# Side-chain replacements in a minibinder against a DUF3168 protein

The target is a DUF3168 domain-containing protein from Methylocystaceae.

Target sequence: MTFAPVALHRAMRARLVATPAVIAAVPVAQIVDAQTRPEAPAVIQIGEGTALRENLTLSRRHARVLAKLDVWTLAGGTSAARNIAGLVADALRADLDLADGFRILDQQIERVVFSRDPSSERGHATLYVGVLIEEPIQ

Starting binder sequence: SRRQDYLRRMRRAAERELRRNGKNPDDFDFDEFFADQEEDIFAGHEDDDEWMEVEIDFVAKHILALMQ

Predicted starting complex, target first:
């Protein structure tokens, strides 16, 4: 049985690597799980989400999952990170296709935050994605 | 504690969200909710202030949905 945050993580990665505009800006090898940021011109890190459940029983029908994605750029400052965050947001606009009987009932970008290191021109954007997921019947 | 401060903020945000939407916060068992989900709320993110700020709003929306 796949856990809802894991299903979401896999679906987000699959969507990004399948989106030509995204992989033109960030090569597939640089779309990675949450780890130490690799040294590359652009990186997308996909974080693991946390789930909020409706009750204490294992027969739960719904989970709300909050997850984040981090965009890092080495050059171009916040403009490069902002552009890539826009491509990511566009890619995640349509409801994701979840595996293993999970269904998205609601999907939205909860927040996008931009920051920069003024001394290095490195850009950073964080996208927070919230989804309501209907879990498969056990 | 830092965790307890976030839990208080989450509760207050949820109470505001409930009242804004015509619900009575006294009808929701916050102690039971947070006891059940505390580990998931803080797992991996407790020292990430930006995440926690986003999660405060996210939890409030979740609690509202539970009462609808």
């Amino acid at each position: 049985m796949t856990f809802a945050p894991v299903a979401l993580h896999r679906a987000m990665r699959a969507r990004l690597v399948a989106t030509p505009a995204v992989i033109a800006a960030v090569p597939v090898a640089q779309i990675v799980d949450a780890q130490t940021r690799p040294e590359a011109p652009a990186v997308i890190q996909i974080g693991e989400g946390t789930a909020l459940r409706e009750n204490l029983t294992l027969s739960r029908r719904h989970a709300r999952v909050l997850a984040k994605l981090d965009v890092w750029t080495l050059a171009g400052g916040t403009s490069a990170a902002r552009n890539i965050a826009g491509l990511v947001a566009d890619a995640l606009r349509a409801d994701l296709d979840l595996a293993d009987g999970f269904r998205i009932l609601d999907q939205q970008i909860e927040r996008v935050v931009f920051s920069r290191d003024p001394s290095s021109e490195r850009g950073h954007a964080t996208l927070y994605v919230g989804v309501l997921i209907e879990e498969p019947i056990q | 504690s830092r965790r307890q401060d976030y839990l208080r903020r989450m509760r207050r945000a949820a109470e505001r969200e409930l009242r804004r939407n015509g619900k009575n916060p006294d009808d929701f068992d916050f102690d039971e909710f947070f006891a059940d989900q505390e580990e998931d709320i803080f797992a991996g993110h407790e020292d990430d202030d930006e995440w926690m700020e986003v999660e405060i709003d996210f939890v409030a929306k979740h609690i509202l949905a539970l009462m609808q």

All structures and binding changes described here are computational predictions, not experimental observations.

## Helix 3 and the target's strands

The first step makes two replacements in the binder, Glu50Asp and Ala65Arg. Glu50 lies against target Val113 and Tyr128, hydrogen-bonding to the latter, while Ala65 only grazes target Arg64.

The modelled interface improves, and this variant becomes the working design. Asp50 keeps both neighbours, trading the hydrogen bond for a salt bridge to target Arg111, which binder Asp57 gives up. Arg65 forms a salt bridge with target Glu54, hydrogen-bonds to target His62 and touches target Leu132, although it sits near the like-charged Arg64. Either replacement could account for the gain.

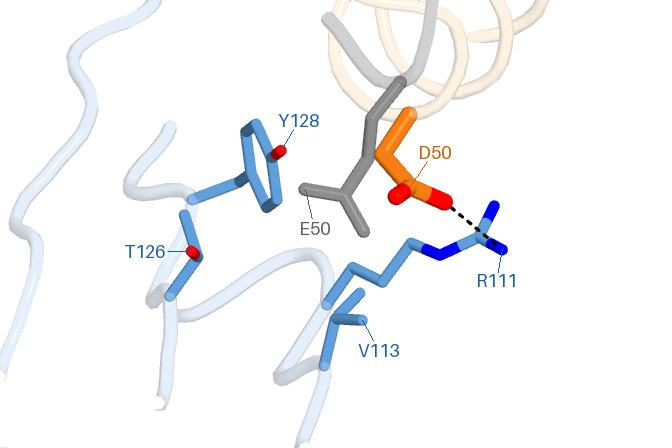
Glu50Asp, with the old side chain in gray, the new one in orange, and target Arg111, Val113, Thr126 and Tyr128 in blue. In every panel, a dashed line is a polar contact in that particular model; the discussion ignores those that don't recur across predictions.

Phe58Glu puts a charge in place of a ring that rests on target Arg64, Val65, Leu66 and Gly130. The replacement is predicted to be harmless but no help, so Phe58 stays. The glutamate pairs with target Arg64 while approaching the negative target Glu110. The salt bridge may roughly offset that repulsion and the lost nonpolar contact.

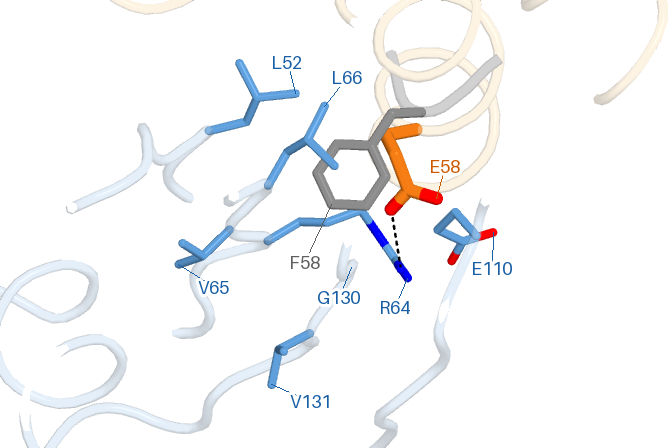
Phe58Glu beside target Arg64, Val65, Leu66, Glu110 and Gly130.

Next, Glu55Met replaces a side chain that only brushes target Thr50 and Leu66. The result is a predicted gain, and Met55 joins the working design. Methionine settles against both residues, while binder Trp51 and Phe58 pick up contacts and Asp50 loses its salt bridge. A flexible, nonpolar chain probably suits this patch better than a carboxylate, which is costly to remove from water.

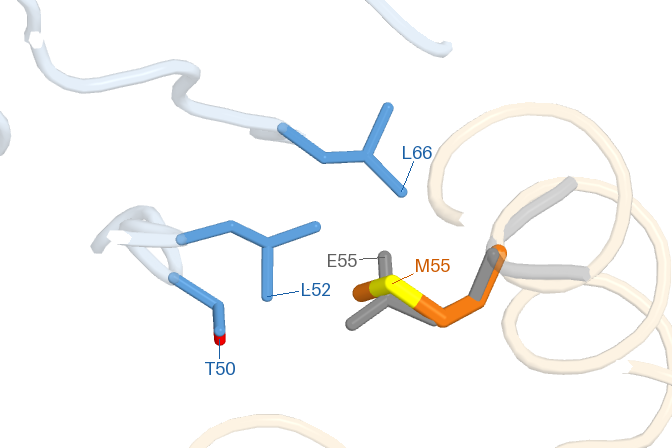
Glu55Met with target Thr50, Leu52 and Leu66.

Arg65Glu reverses the charge of the binder residue that reaches target Glu54, His62 and Leu132. The modelled interface deteriorates, and the replacement is dropped. Glu65 loses those partners and makes only glancing contact with target Arg64, despite their opposite charges. Leaving this patch uncovered is a likely cause, perhaps along with repulsion from Glu54.

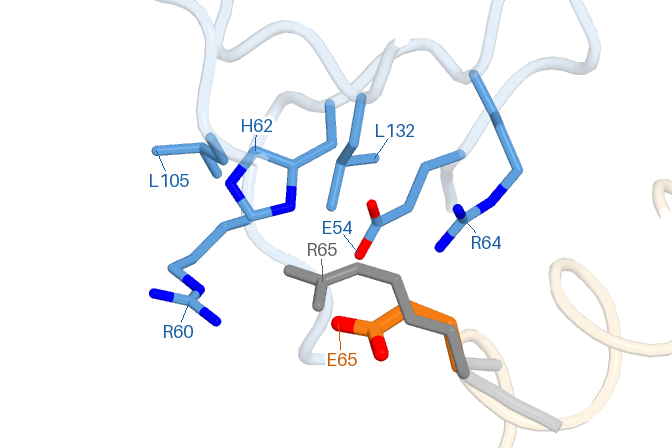
Arg65Glu near target Glu54, His62, Arg64 and Leu132.

His62Tyr alters the binder's own His62, which sits against target Leu52, Arg53, Glu54 and Arg64 and hydrogen-bonds to the Arg53 backbone. A large loss is predicted, so histidine is retained. The variant cannot be placed reliably on the target, leaving no new contacts to inspect. Tyrosine may be too long to fit the site and reproduce the backbone bond.

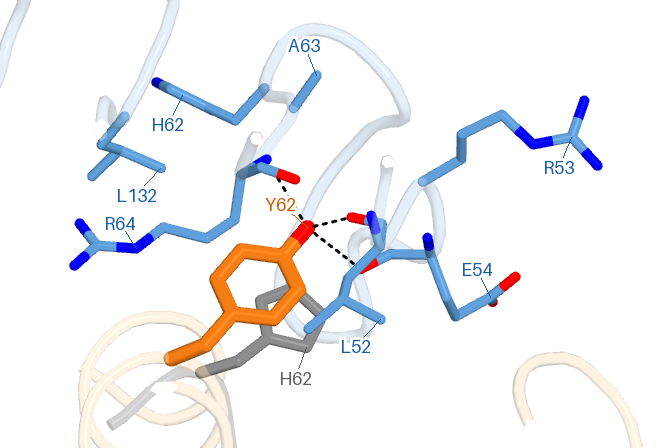
Binder His62Tyr with target Leu52, Arg53, Glu54 and Arg64.

## The loop before helix 3 and the central patch

This step combines Asp48Ala with Phe58Tyr. Binder Asp48 forms a salt bridge with target Lys68, and Phe58 now covers target Leu52, Arg64, Val65, Leu66, Glu110 and Gly130.

The pair is predicted to be very harmful, and neither is kept. Ala48 has no lasting contact with the target. Tyr58 leaves Leu52 but hydrogen-bonds to the backbone of target Val65 and Val131. The missing salt bridge is a plausible cause, though burying a hydroxyl can also be costly, and this step cannot separate the two.

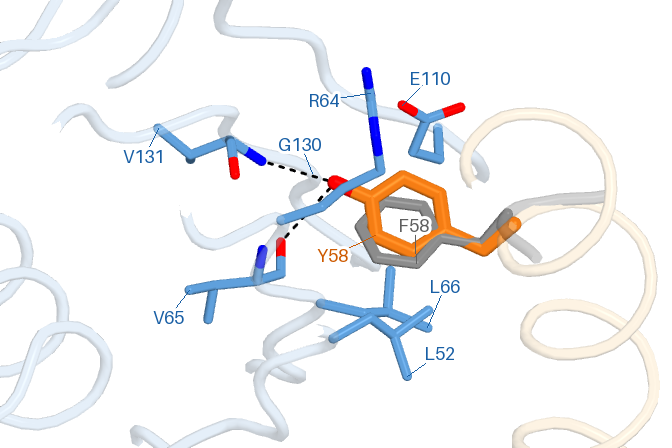
Phe58Tyr among target Leu52, Arg64, Val65, Leu66 and Val131.

Asp48Glu keeps the charge facing target Lys68 and lengthens the side chain by one carbon. The modelled interface deteriorates sharply, so Asp48 remains. No dependable bound arrangement emerges for the variant. Charge alone appears insufficient here, and the loop may need the shorter reach of aspartate or its ability to stabilize a turn.

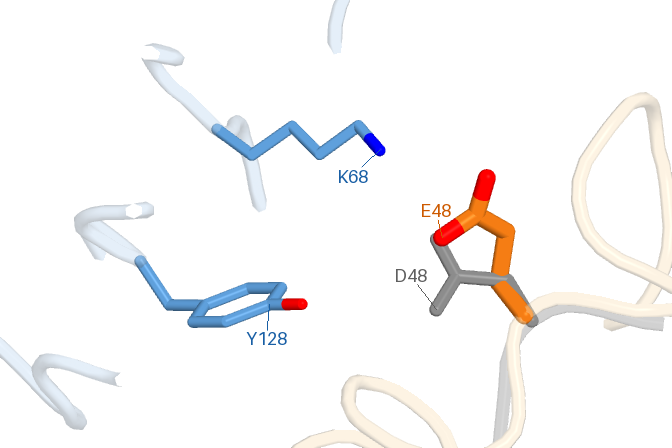
Asp48Glu, overlaid on the earlier design's pose, with target Lys68 and Tyr128.

## Helix 2 and the edges of the interface

Asp36Glu and Met52Phe come together. Binder Asp36 makes a salt bridge with target Arg53, whereas Met52 has no regular partner on the target. Predicted binding is essentially unchanged, and the working design stays as it is. Glu36 only skims Arg53, and Phe52 still finds no partner. Binder Gln37 loses its backbone bond to Arg53, but new polar contacts from binder Asp40, Asp48 and Asp50 may compensate.

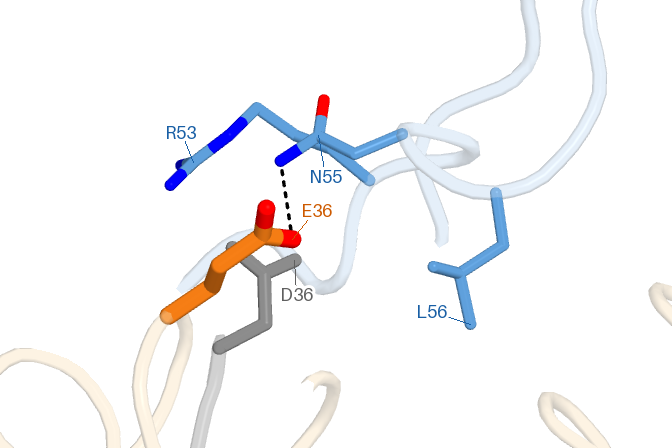
Asp36Glu near target Arg53, Asn55 and Leu56.

Asp36Tyr exchanges the same partner of target Arg53 for an aromatic residue. It is predicted to be neutral and is not carried forward. Tyrosine leans on target Asn55 and Leu56 and hydrogen-bonds to the Asn55 backbone. These additions seem to balance the loss of the salt bridge and of hydrogen bonds from binder Gln37 and Arg65.

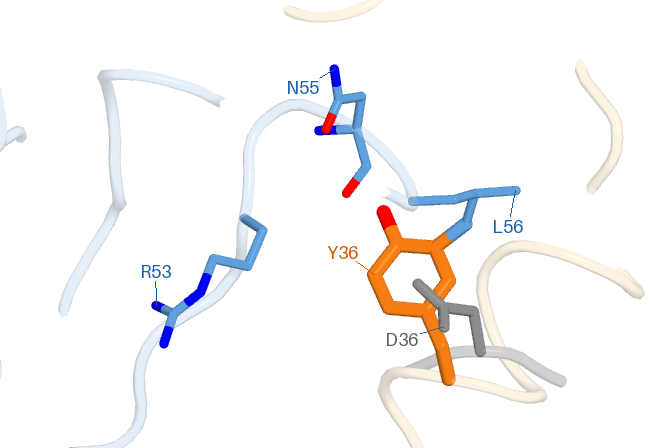
Asp36Tyr with target Arg53, Asn55 and Leu56.

On helix 3, Glu53Leu replaces a residue in only marginal contact with target Arg111. The predicted loss is large, and Glu53 is kept. Leucine makes no sustained contact, and binder Met55 slips off target Thr50, while some contacts form elsewhere. These shifts do not explain so large an effect. An exposed nonpolar group, or less negative charge near Arg111, might contribute.

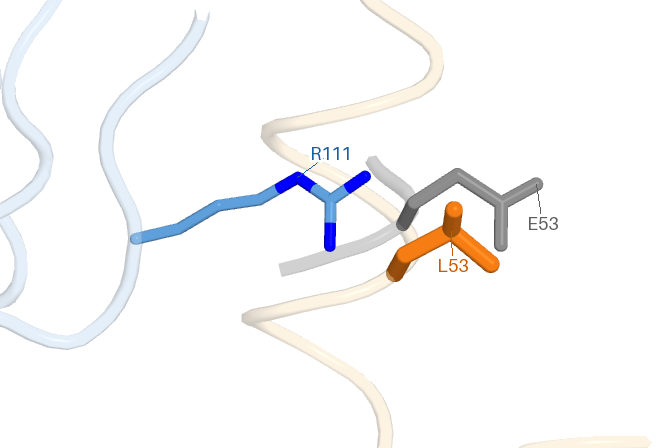
Glu53Leu beside target Arg111.

## The contact face of helix 3

Trp51Phe and Phe58Met change two binder rings at once. Trp51 spans target Thr50, Leu66, Ala67, Lys68 and Tyr128, while Phe58 covers the patch around target Arg64, Val65 and Leu66.

The modelled interface holds about level, and neither replacement is adopted. Phe51 touches only Leu66 and Tyr128, and Met58 only Arg64, Val65 and Leu66. Binder Asp50 regains its salt bridge with target Arg111 as Lys61 loses its own with target Glu110. Continued nonpolar cover over Leu66 may be why the pair is tolerated.

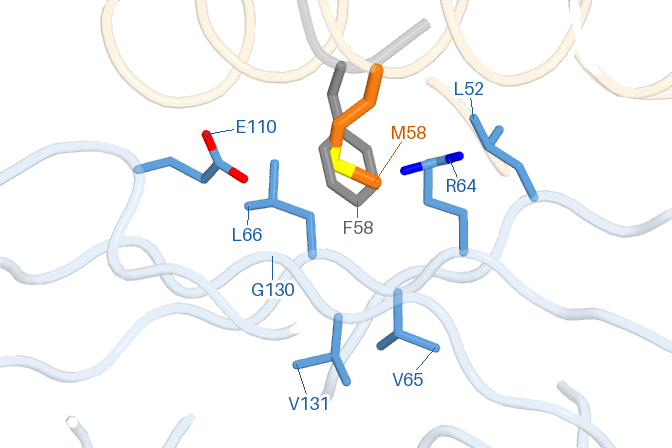
Phe58Met with target Leu52, Arg64, Val65, Leu66 and Glu110.

Arg65Phe removes a side chain that pairs with target Glu54, hydrogen-bonds to target His62 and touches Leu132, close to the target's positive Arg64. The replacement is predicted to be helpful, and Phe65 enters the working design.

The ring lies against target His62 and Leu132, and the binder's His62 gains a hydrogen bond to target Arg64. The salt bridge is evidently dispensable. Covering this patch without bringing a positive charge near Arg64 probably matters more, which also fits the predicted loss with glutamate.

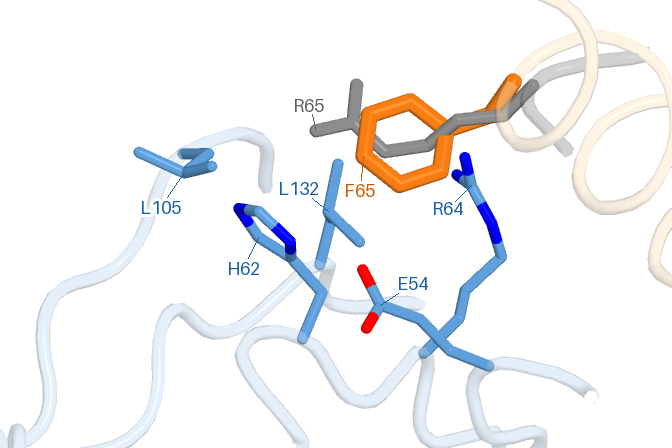
Arg65Phe among target Glu54, His62, Arg64, Leu105 and Leu132.

## Around target residues 50 to 55

Asp40Asn neutralizes a helix 2 residue that forms a salt bridge with target Arg53. Neither gain nor loss is predicted, so Asp40 stays. Asn40 instead makes backbone-mediated hydrogen bonds with target Thr50 and Ala51, while binder Ile41 and Met55 lose some packing. One set of interactions appears to substitute for another.

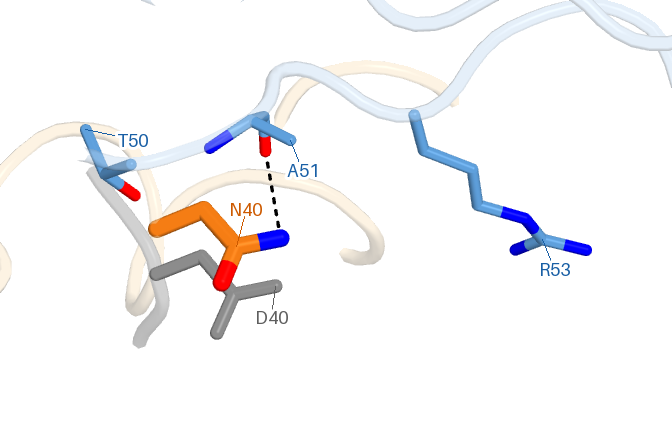
Asp40Asn with target Thr50, Ala51 and Arg53.

Asp29Gly changes a binder loop residue that has no persistent contact with the target. It is predicted to be strongly harmful and is discarded. The variant's position on the target is uncertain, and contacts offer no explanation. Glycine allows much more backbone freedom, so it may loosen a loop that helps position the helices.

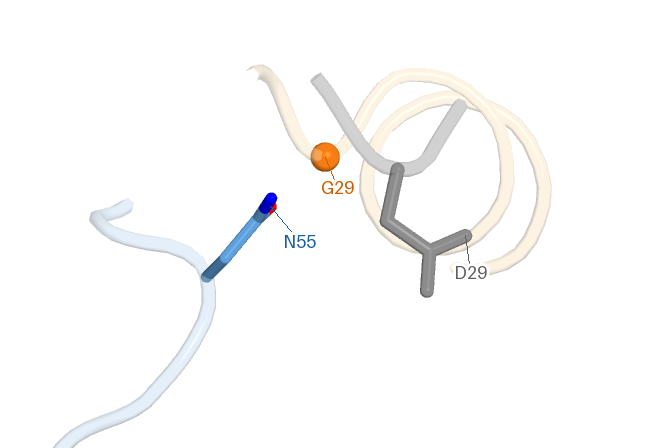
Asp29Gly, overlaid on the earlier design's pose, with target Asn55.

Ile41Gln introduces an amide where isoleucine rests against target Leu52. The modelled interface deteriorates greatly, and the working design keeps Ile41. Glutamine makes only faint contact with target Thr50 and Leu52. The likely cost is the lost hydrophobic fit against Leu52, which a flexible polar chain is poorly suited to supply.

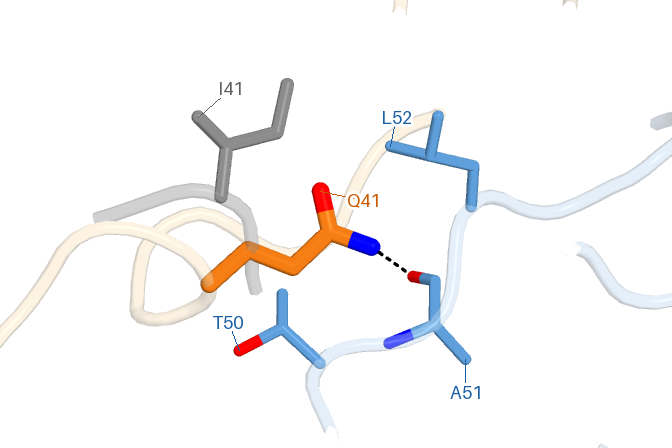
Ile41Gln beside target Thr50, Ala51 and Leu52.

His62Phe revisits the binder histidine, which now touches target Leu52 and Arg64 and hydrogen-bonds to both Arg64 and the Arg53 backbone. The outcome is a large predicted loss, and histidine stays. The binder shifts to a different pose in which Phe62 has no stable target contact. Together with the tyrosine result, this suggests that the site needs histidine's compact shape and hydrogen-bonding nitrogens.

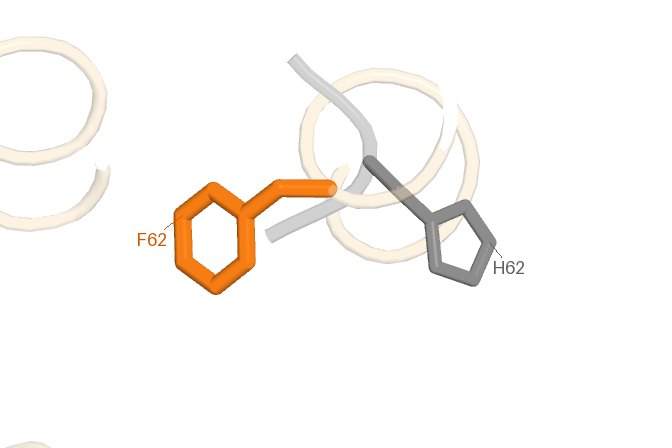
Binder His62Phe, with the old binder overlaid on the new pose and no target residue near enough to draw.

Gln37Asn shortens a residue that lies along target Leu52 and Arg53 and hydrogen-bonds to the Arg53 backbone. The replacement is predicted to be harmless, but brings no advantage and is left out. Asparagine gives up packing against Arg53 while preserving the backbone bond and the Leu52 contact, which probably explains the tolerance.

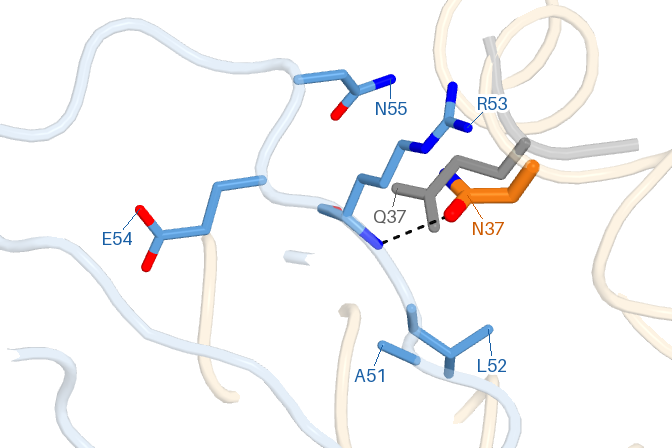
Gln37Asn near target Leu52, Arg53 and Glu54.

## Between target Leu66 and Tyr128

Val54Trp enlarges a binder residue that sits among target Leu66, Arg111 and Tyr128. A steep loss is predicted, so Val54 is retained. Tryptophan keeps those neighbours and also reaches target Glu110, so missing contacts cannot explain the result. Its bulky ring may crowd a space that valine fills comfortably.

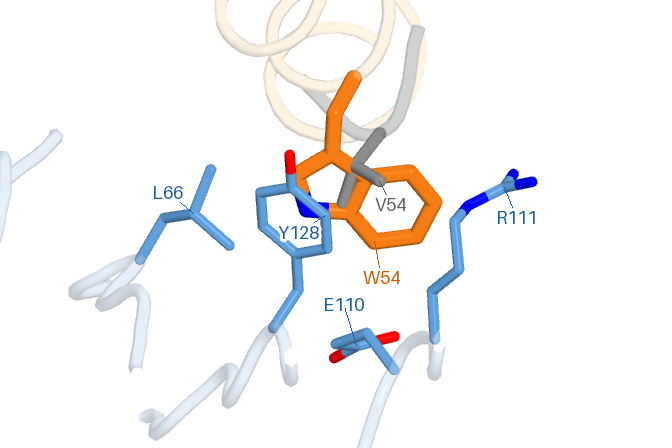
Val54Trp among target Leu66, Glu110, Arg111 and Tyr128.

## The whole interface

The best design carries Glu50Asp, Glu55Met and Ala65Phe, with position 65 passing through arginine on the way. Its predicted binding is far better than that of the starting design, and its interface is modelled with confidence.

Final binder sequence: SRRQDYLRRMRRAAERELRRNGKNPDDFDFDEFFADQEEDIFAGHEDDDDWMEVMIDFVAKHILFLMQ

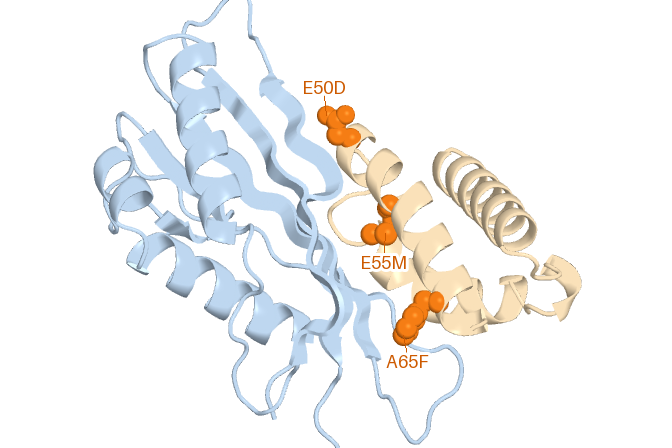
The final complex, with the target in pale blue, the binder in pale orange and side chains that differ from the start as orange spheres.

The predictions favor nonpolar cover over target Leu52, Leu66 and Tyr128, supplied by binder Ile41, Trp51, Val54, Met55 and Phe58. Position 54 does better small, and positions 41 and 55 do better hydrophobic. Positions 51 and 58 allow some variation, including a glutamate at 58 that pairs with target Arg64. At position 65, an uncharged ring against target His62 and Leu132 is the best option tried.

Among the binder's polar residues, the predictions favor histidine at 62, bonded to the target Arg53 backbone, and aspartate at 48, facing target Lys68. Positions 36, 37 and 40 are more forgiving, and the separate value of Asp50 is untested. They argue against larger rings at 62, a longer acid at 48, bulk at 54, a polar residue at 41 and an acid at 65. They also favor keeping Asp29 and Glu53, even though both make little or no contact with the target.